A helical minibinder against a pyridoxamine 5'-phosphate oxidase family protein

The surface this binder covers is made almost entirely of β-strands, with hydrophobic side chains lying next to a more polar patch. It belongs to a pyridoxamine 5'-phosphate oxidase family protein from Streptomycetaceae, and the binder is a helical protein of 77 residues. All structures and binding outcomes here are computational estimates, and none has been measured.

Target sequence: MTSTREPLTERECLQLLAGARVGRLVYTAAALPAVLPMRFSFDRPGGFLLLLPGPEDVAHAVDGTIVAFEAGEIDASDGSGWTVTVLGQAVVEPMSPSAREPAQPGADLRLRAECVTGHRILPSLLASP

Starting binder sequence: SSEEARRKRELTAKAQQLLTIVQALAREKGIPLSPRIKKKIFFFLLAYLEKRGMMVSSLKEFVKDAEKMLEEIKAAQ

Here is the predicted structure of the unmutated complex.
């Protein structure tokens, strides 16, 4: 089953990101592609995604690298929806100069929304009622 | 030399990171990539980086070039 996709403008992509809470980090680990579902929020004034803490080894693997993050929604009834991909540098949140690094699980990741692209996914004409 | 070997490792690592980006773009566009095509893209990315001193100075320009390449791959199905 093939659905038709229509490009979204950057403004539309940013609006959709602002309303989304879950996506998938796409990155390289040990020279292999990897995918990690993550919760996030979009800091629109700052132009970055705040990725909620994941495993420490993922934070280490992506710090300072260019990654992709995909958000989207698909309506299960007809396959319609949207998908947005954010590309940019991921950076582990720097520690405060006044604090020692705490013994806490994971670390926040910031992904600068340097490049944003997306598509609207049109419903299938053959979708069942 | 050990300097030359280090450069090749850095170049390879960066090309792999860019390949991951191209694969994400392909998935978003619904364009399947075979292992053979991924290898061709990897070689293209190595050459791309060598011409630019292992830097991506404009991610937006890189993405536009990658999207054009993906459309050509789709058309050649």
């Amino acid at each position: 089953m093939t659905s038709t996709r229509e490009p979204l403008t950057e403004r539309e992509c940013l609006q959709l990101l602002a309303g989304a809470r879950v996506g998938r980090l796409v990155y390289t680990a040990a020279a292999l592609p990897a995918v990690l579902p993550m919760r996030f929020s979009f800091d629109r004034p700052g132009g970055f995604l705040l990725l909620l803490p994941g495993p420490e080894d993922v934070a280490h693997a992506v710090d300072g690298t260019i990654v992709a993050f995909e958000a989207g929604e698909i309506d299960a009834s007809d396959g319609s929806g949207w998908t947005v991909t954010v590309l940019g540098q991921a950076v582990v949140e720097p520690m405060s100069p006044s604090a020692r690094e705490p013994a806490q699980p994971g670390a926040d990741l910031r992904l600068r929304a340097e490049c944003v692209t997306g598509h609207r996914i049109l419903p299938s004409l053959l979708a069942s009622p | 030399s050990s300097e030359e070997a280090r450069r090749k490792r850095e170049l390879t690592a960066k090309a792999q990171q860019l390949l991951t980006i191209v694969q994400a773009l392909a998935r978003e566009k619904g364009i399947p990539l075979s292992p053979r095509i991924k290898k061709k893209i990897f070689f293209f990315l190595l050459a791309y980086l060598e011409k630019r001193g292992m830097m991506v100075s404009s991610l937006k320009e890189f993405v536009k070039d990658a999207e054009k390449m993906l459309e050509e791959i789709k058309a050649a199905q």

At the start, the binder's first helix lies across the strands. Its T20 sits against target V26, Y27 and T28, its I21 and L25 cover hydrophobic ground around target L87, and its E28 reaches target R5 and H119. The third helix adds L59, K60 and V63 around target C115. Each variant is built on the current lead, the best design so far, and compared with it.

1. E to L at position 28, in the first helix, comes out far behind in the prediction. The glutamate hydrogen-bonds to both the side chain and the backbone of target H119 and packs against G118. With leucine, the binder has no reliable placement on the target. Leucine is similar in size but has no polar tip, so the likely cost is the loss of side-chain hydrogen bonds.

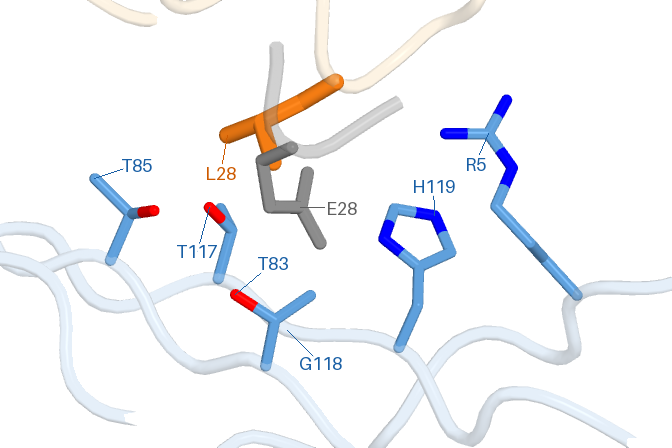
E to L at binder position 28 near target R5, G118 and H119, with the old side chain gray, the new one orange and target residues blue. Here and below, any dashes link polar atoms that lie close in one sampled model; the description keeps to bonds found in a majority of the models.

2. K to Q at position 60, in the third helix, is predicted to be very harmful. The lysine rests against target C115, whereas the glutamine variant cannot be positioned with any certainty. That modest contact hardly explains so large an effect. Lysine's positive charge may matter, since the acidic target E114 is close by.

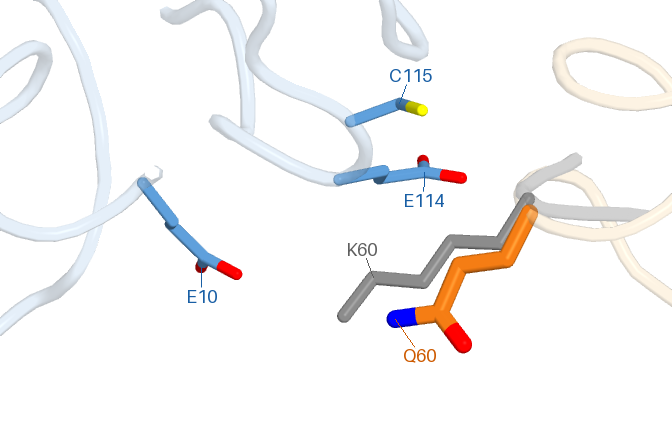
K to Q at binder position 60, laid onto the earlier design's pose, with target E10, E114 and C115.

3. I to V at position 21, in the first helix, comes out ahead in the prediction. Isoleucine touches target I66, V67, A68 and L87, and valine keeps all but A68. Elsewhere, binder L18 now reaches target I66, binder L59 meets target G88 and binder V63 meets target L87, while binder E28 stops packing on target H119. Trimming one carbon plausibly lets both helices settle more closely onto the strands. This variant becomes the current lead.

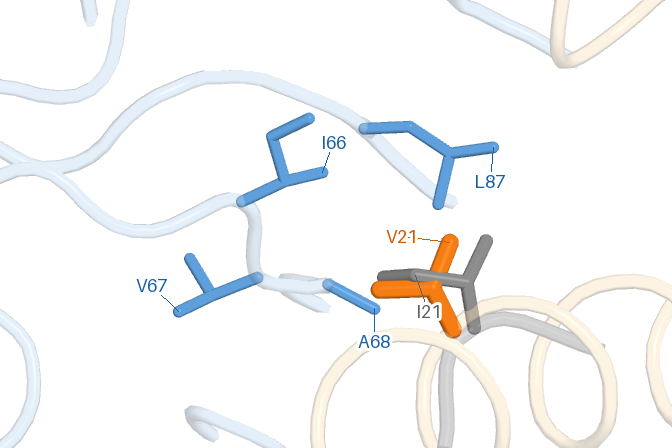
I to V at binder position 21, with target I66, V67, A68 and L87.

4. With T to Y at position 20, the design falls far behind in the prediction. This first-helix threonine lies against target V26 and Y27 and hydrogen-bonds to target T28. The tyrosine variant finds no convincing binding mode. Its ring probably needs more room than there is between helix and strand, and its hydroxyl sits too far out to replace threonine's.

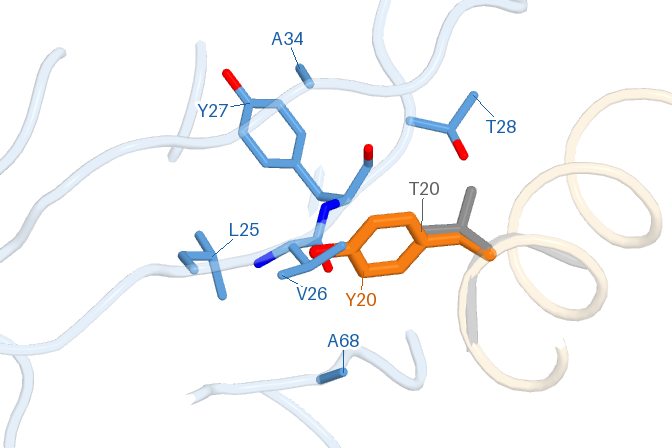
T to Y at binder position 20, laid onto the earlier design's pose, with target V26, Y27, T28 and A68.

5. K to G at position 29, in the first helix, is predicted to be harmful. The lysine only grazes target R5, and glycine makes similarly faint contact with R5 and H119. Binder V21 also loses touch with target V67. That small loss of packing may contribute, but the contacts offer no firm explanation.

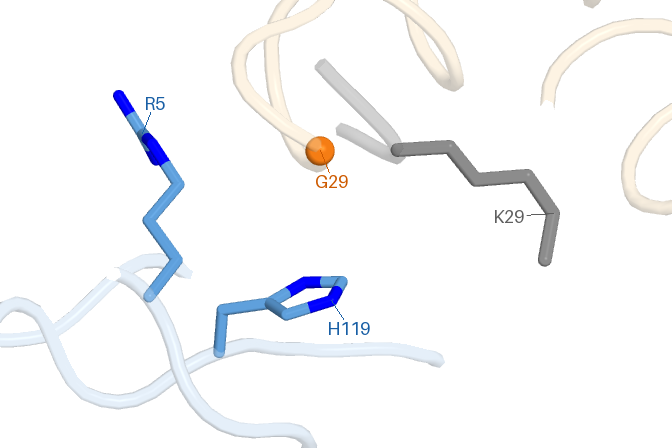
K to G at binder position 29, with target R5 and H119.

6. A to K at position 13 is predicted to be harmless, with no gain either. Neither side chain makes lasting contact with the target from this part of the first helix, which presumably leaves room for a long, charged residue. Binder L18 slips off target I66 at no evident cost. The current lead keeps its alanine.

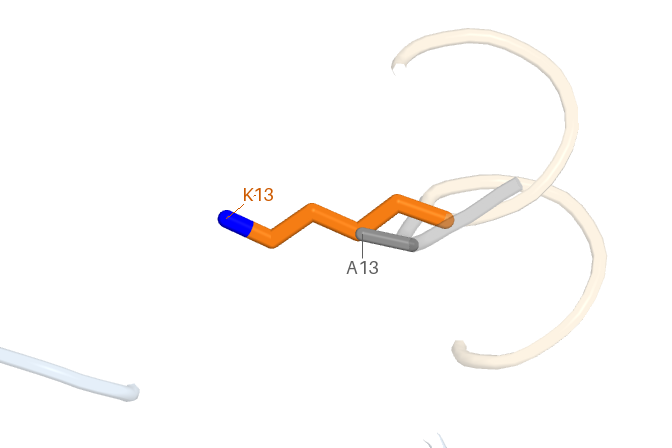
K replacing A at binder position 13, with no target residue close enough to be drawn.

7. K to S at position 60 comes out far behind in the prediction. In the current lead the lysine lies along target E114, and with serine the model cannot settle on a bound arrangement. Serine and glutamine differ in length but are both neutral, which is consistent with a role for the charge. That remains an inference, because the modelled contact is packing and no salt bridge appears.

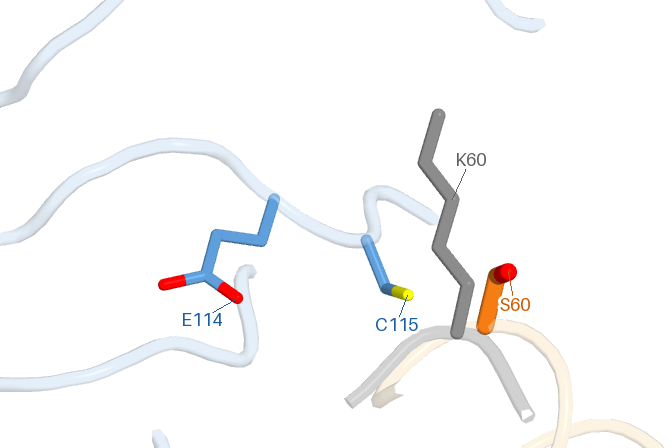
K to S at binder position 60, with target E114 and C115.

8. E to Q at position 28 comes out level in the prediction. Like glutamate in the current lead, glutamine hydrogen-bonds to target T85 and H119 and packs against T117 and G118. It gives up bonds to target R5 and to the backbone of G118 and H119, and binder R27 loses its salt bridge to target E70. Set beside the leucine result, this suggests the site needs hydrogen bonding more than negative charge. The substitution is not kept.

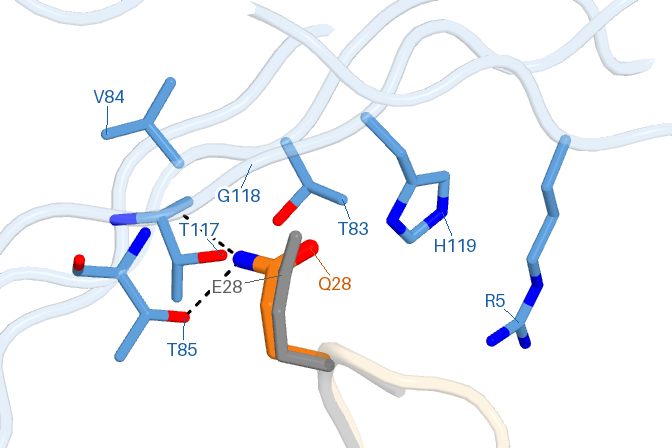
E to Q at binder position 28, with target R5, T85, T117, G118 and H119.

9. K to G at position 29 together with I to D at position 37 is predicted to be helpful. G29 again only brushes target R5 and H119, and position 37, in the second helix, has no persistent target contact as either residue. Binder E28 gains packing and a hydrogen bond with target T83 but loses its bond to the G118 backbone. Binder L59 and V63 let go of target G88 and L87, respectively. Since glycine alone is unfavorable, the aspartate seems to make the difference, perhaps through the binder's own fold, although it is never tested without the glycine. Both substitutions enter the current lead.

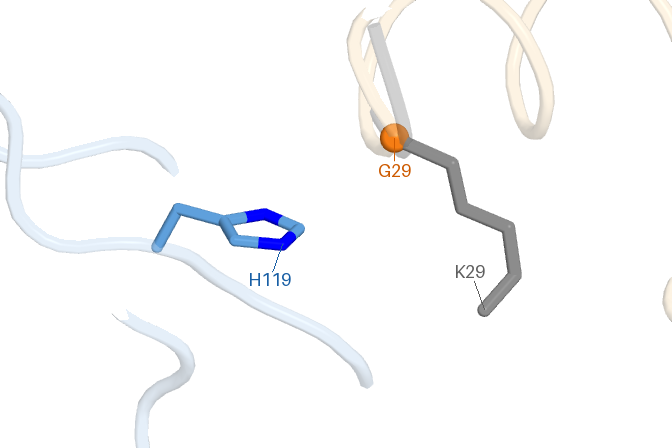
K to G at binder position 29, with target H119.

10. Combining L to Q at position 25 with R to M at position 27 puts the design far behind in the prediction. In the first helix, L25 covers target L87 and R27 forms the salt bridge to target E70. The variant yields no dependable complex. Glutamine brings a polar group to a hydrophobic contact, and methionine cannot pair with a carboxylate. The salt bridge disappears without penalty in variant 8, which casts suspicion on position 25, but neither substitution is tested alone.

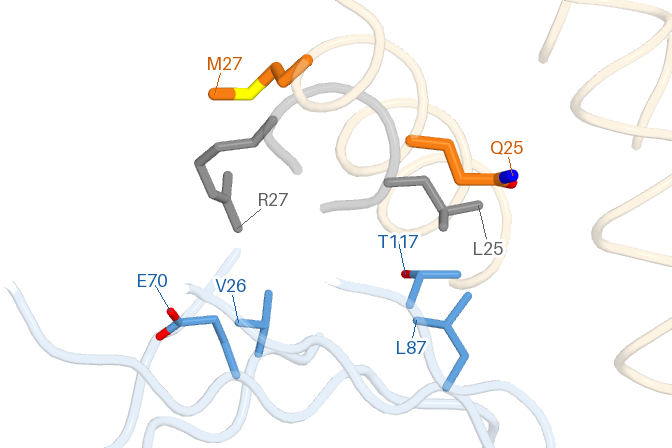
L to Q at binder position 25 and R to M at position 27, with target V26, E70, L87 and T117.

11. V to Q at position 21 with L to M at position 59 is predicted to be strongly harmful. Both original residues press on target I66 and L87 from their separate helices, with V21 also touching V67 and L59 reaching E114 and C115. After the change, the binder's position is uncertain. Burying an amide in this hydrophobic patch is a plausible cause, though the longer methionine may also fit poorly, and the two effects cannot be separated.

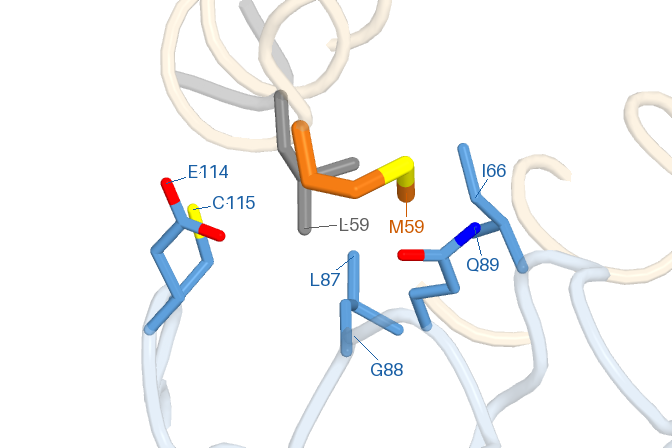
L to M at binder position 59, laid onto the earlier design's pose, with target I66, L87, E114 and C115.

12. E to N at position 28 comes out ahead in the prediction. Asparagine preserves the hydrogen bonds to target T83, T85 and H119, along with those from the binder's backbone to R5 and H119. It trades a bond to the backbone of H119 for one to the backbone of T83, and its packing narrows to T85 and T117. As glutamine brings no gain, the advantage probably lies in the shorter reach, which may position the amide better among these polar groups. This variant is the new current lead.

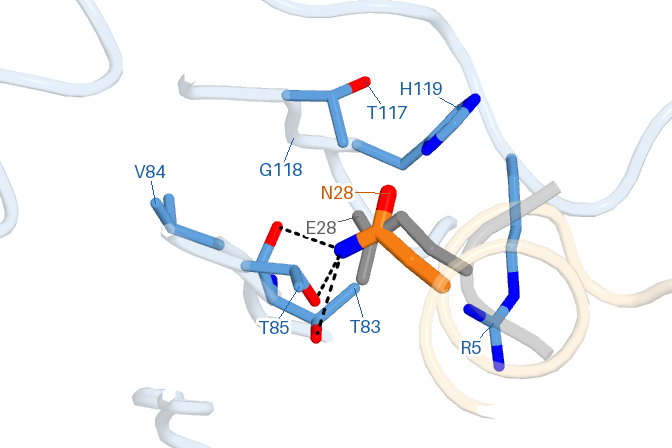
E to N at binder position 28, with target R5, T83, T85, T117 and H119.

13. L to H at position 59 is predicted to be very harmful. Leucine fits against target I66, L87, E114 and C115, while the histidine variant has no well-defined place on the target. A flat, polar ring is probably a poor match for a largely hydrophobic spot that accommodates a branched aliphatic side chain.

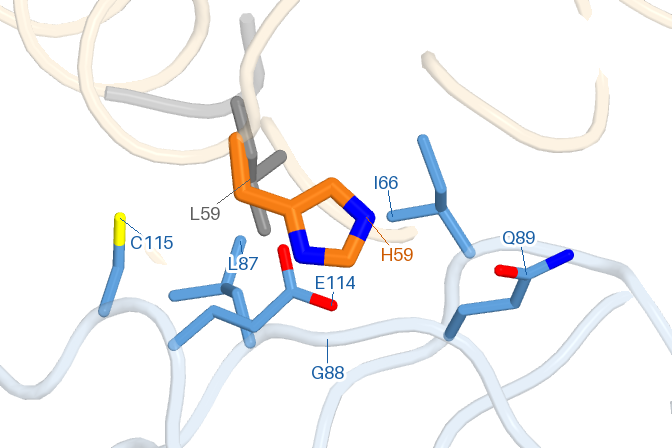
L to H at binder position 59, laid onto the earlier design's pose, with target I66, L87, E114 and C115.

14. N to H at position 28 leaves the design far behind in the prediction. Asparagine's network with target T83, T85 and H119 gives way to a complex that cannot be modelled reliably. Histidine can form hydrogen bonds, so polarity alone appears insufficient. Its rigid ring may be unable to reach the partners that an amide or carboxylate can.

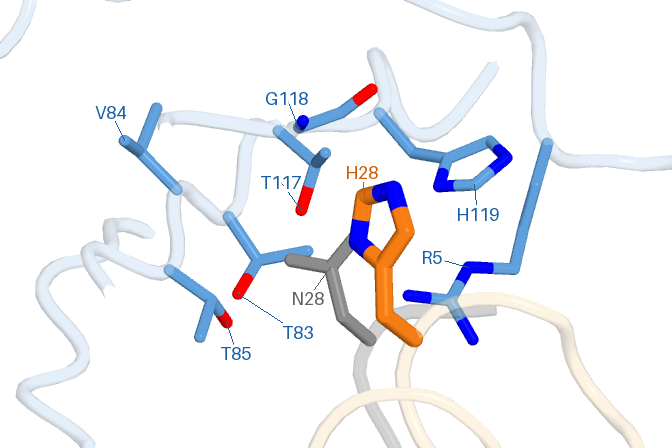
N to H at binder position 28, with target R5, T83, T85, T117 and H119.

15. N to E at position 28, paired with R to N at position 52, comes out behind in the prediction. Glutamate recovers its broader packing and its bond to the backbone of target H119, but loses the bond to the T83 backbone. Binder R27 also loses a backbone hydrogen bond to target R5. Position 52, in the second helix, stays clear of the target before and after. Undoing the substitution of variant 12 could account for the decline, leaving the effect of position 52 unknown.

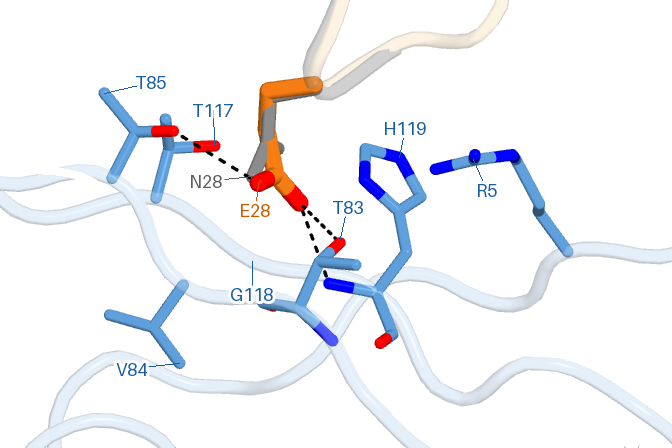
N to E at binder position 28, with target R5, T83, T85, T117 and H119.

16. E to Q at position 67, in the third helix, is predicted to be harmless but no improvement. Either residue just skims target T117. Binder N28 gains a hydrogen bond to the T117 backbone, while binder Q16 loses a backbone hydrogen bond to target T28. The charge at this edge seems to matter little, and the current lead is unchanged.

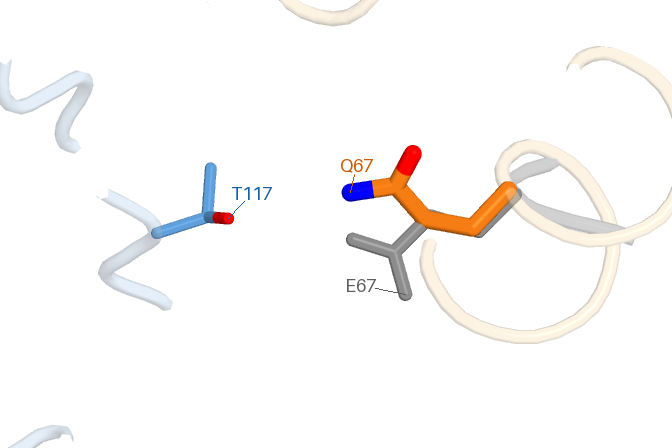
E to Q at binder position 67, with target T117.

The best design overall is variant 12, which carries V21, N28, G29 and D37. It comes out far ahead of the starting binder in the prediction, with a confidently modelled interface.

Final binder sequence: SSEEARRKRELTAKAQQLLTVVQALARNGGIPLSPRDKKKIFFFLLAYLEKRGMMVSSLKEFVKDAEKMLEEIKAAQ

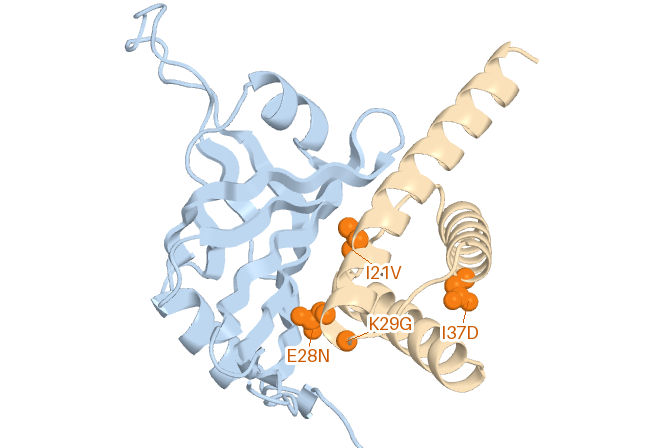
The whole final complex, with the target pale blue, the binder pale orange and side chains that differ from the start as orange spheres.

Against this target, the predictions favor compact aliphatic side chains over the patch formed by target I66, V67 and L87. Valine does better than isoleucine at binder position 21, and leucines at 25 and 59, supported by L18 and V56, complete the cover. Every variant that puts a polar residue at 21, 25 or 59 fares badly, though only position 59 is tested alone.

At the polar patch of target T83, T85 and H119, the predictions favor a short amide at binder position 28. Asparagine does best, glutamate and glutamine are tolerated, and leucine and histidine are to be avoided. They also favor a small, hydrogen-bonding threonine over a bulky tyrosine at position 20, beside target T28, and lysine over glutamine or serine at position 60, beside target E114 and C115. Positions 13 and 67 tolerate the changes tried, while glycine at 29 is favored only in company with aspartate at 37.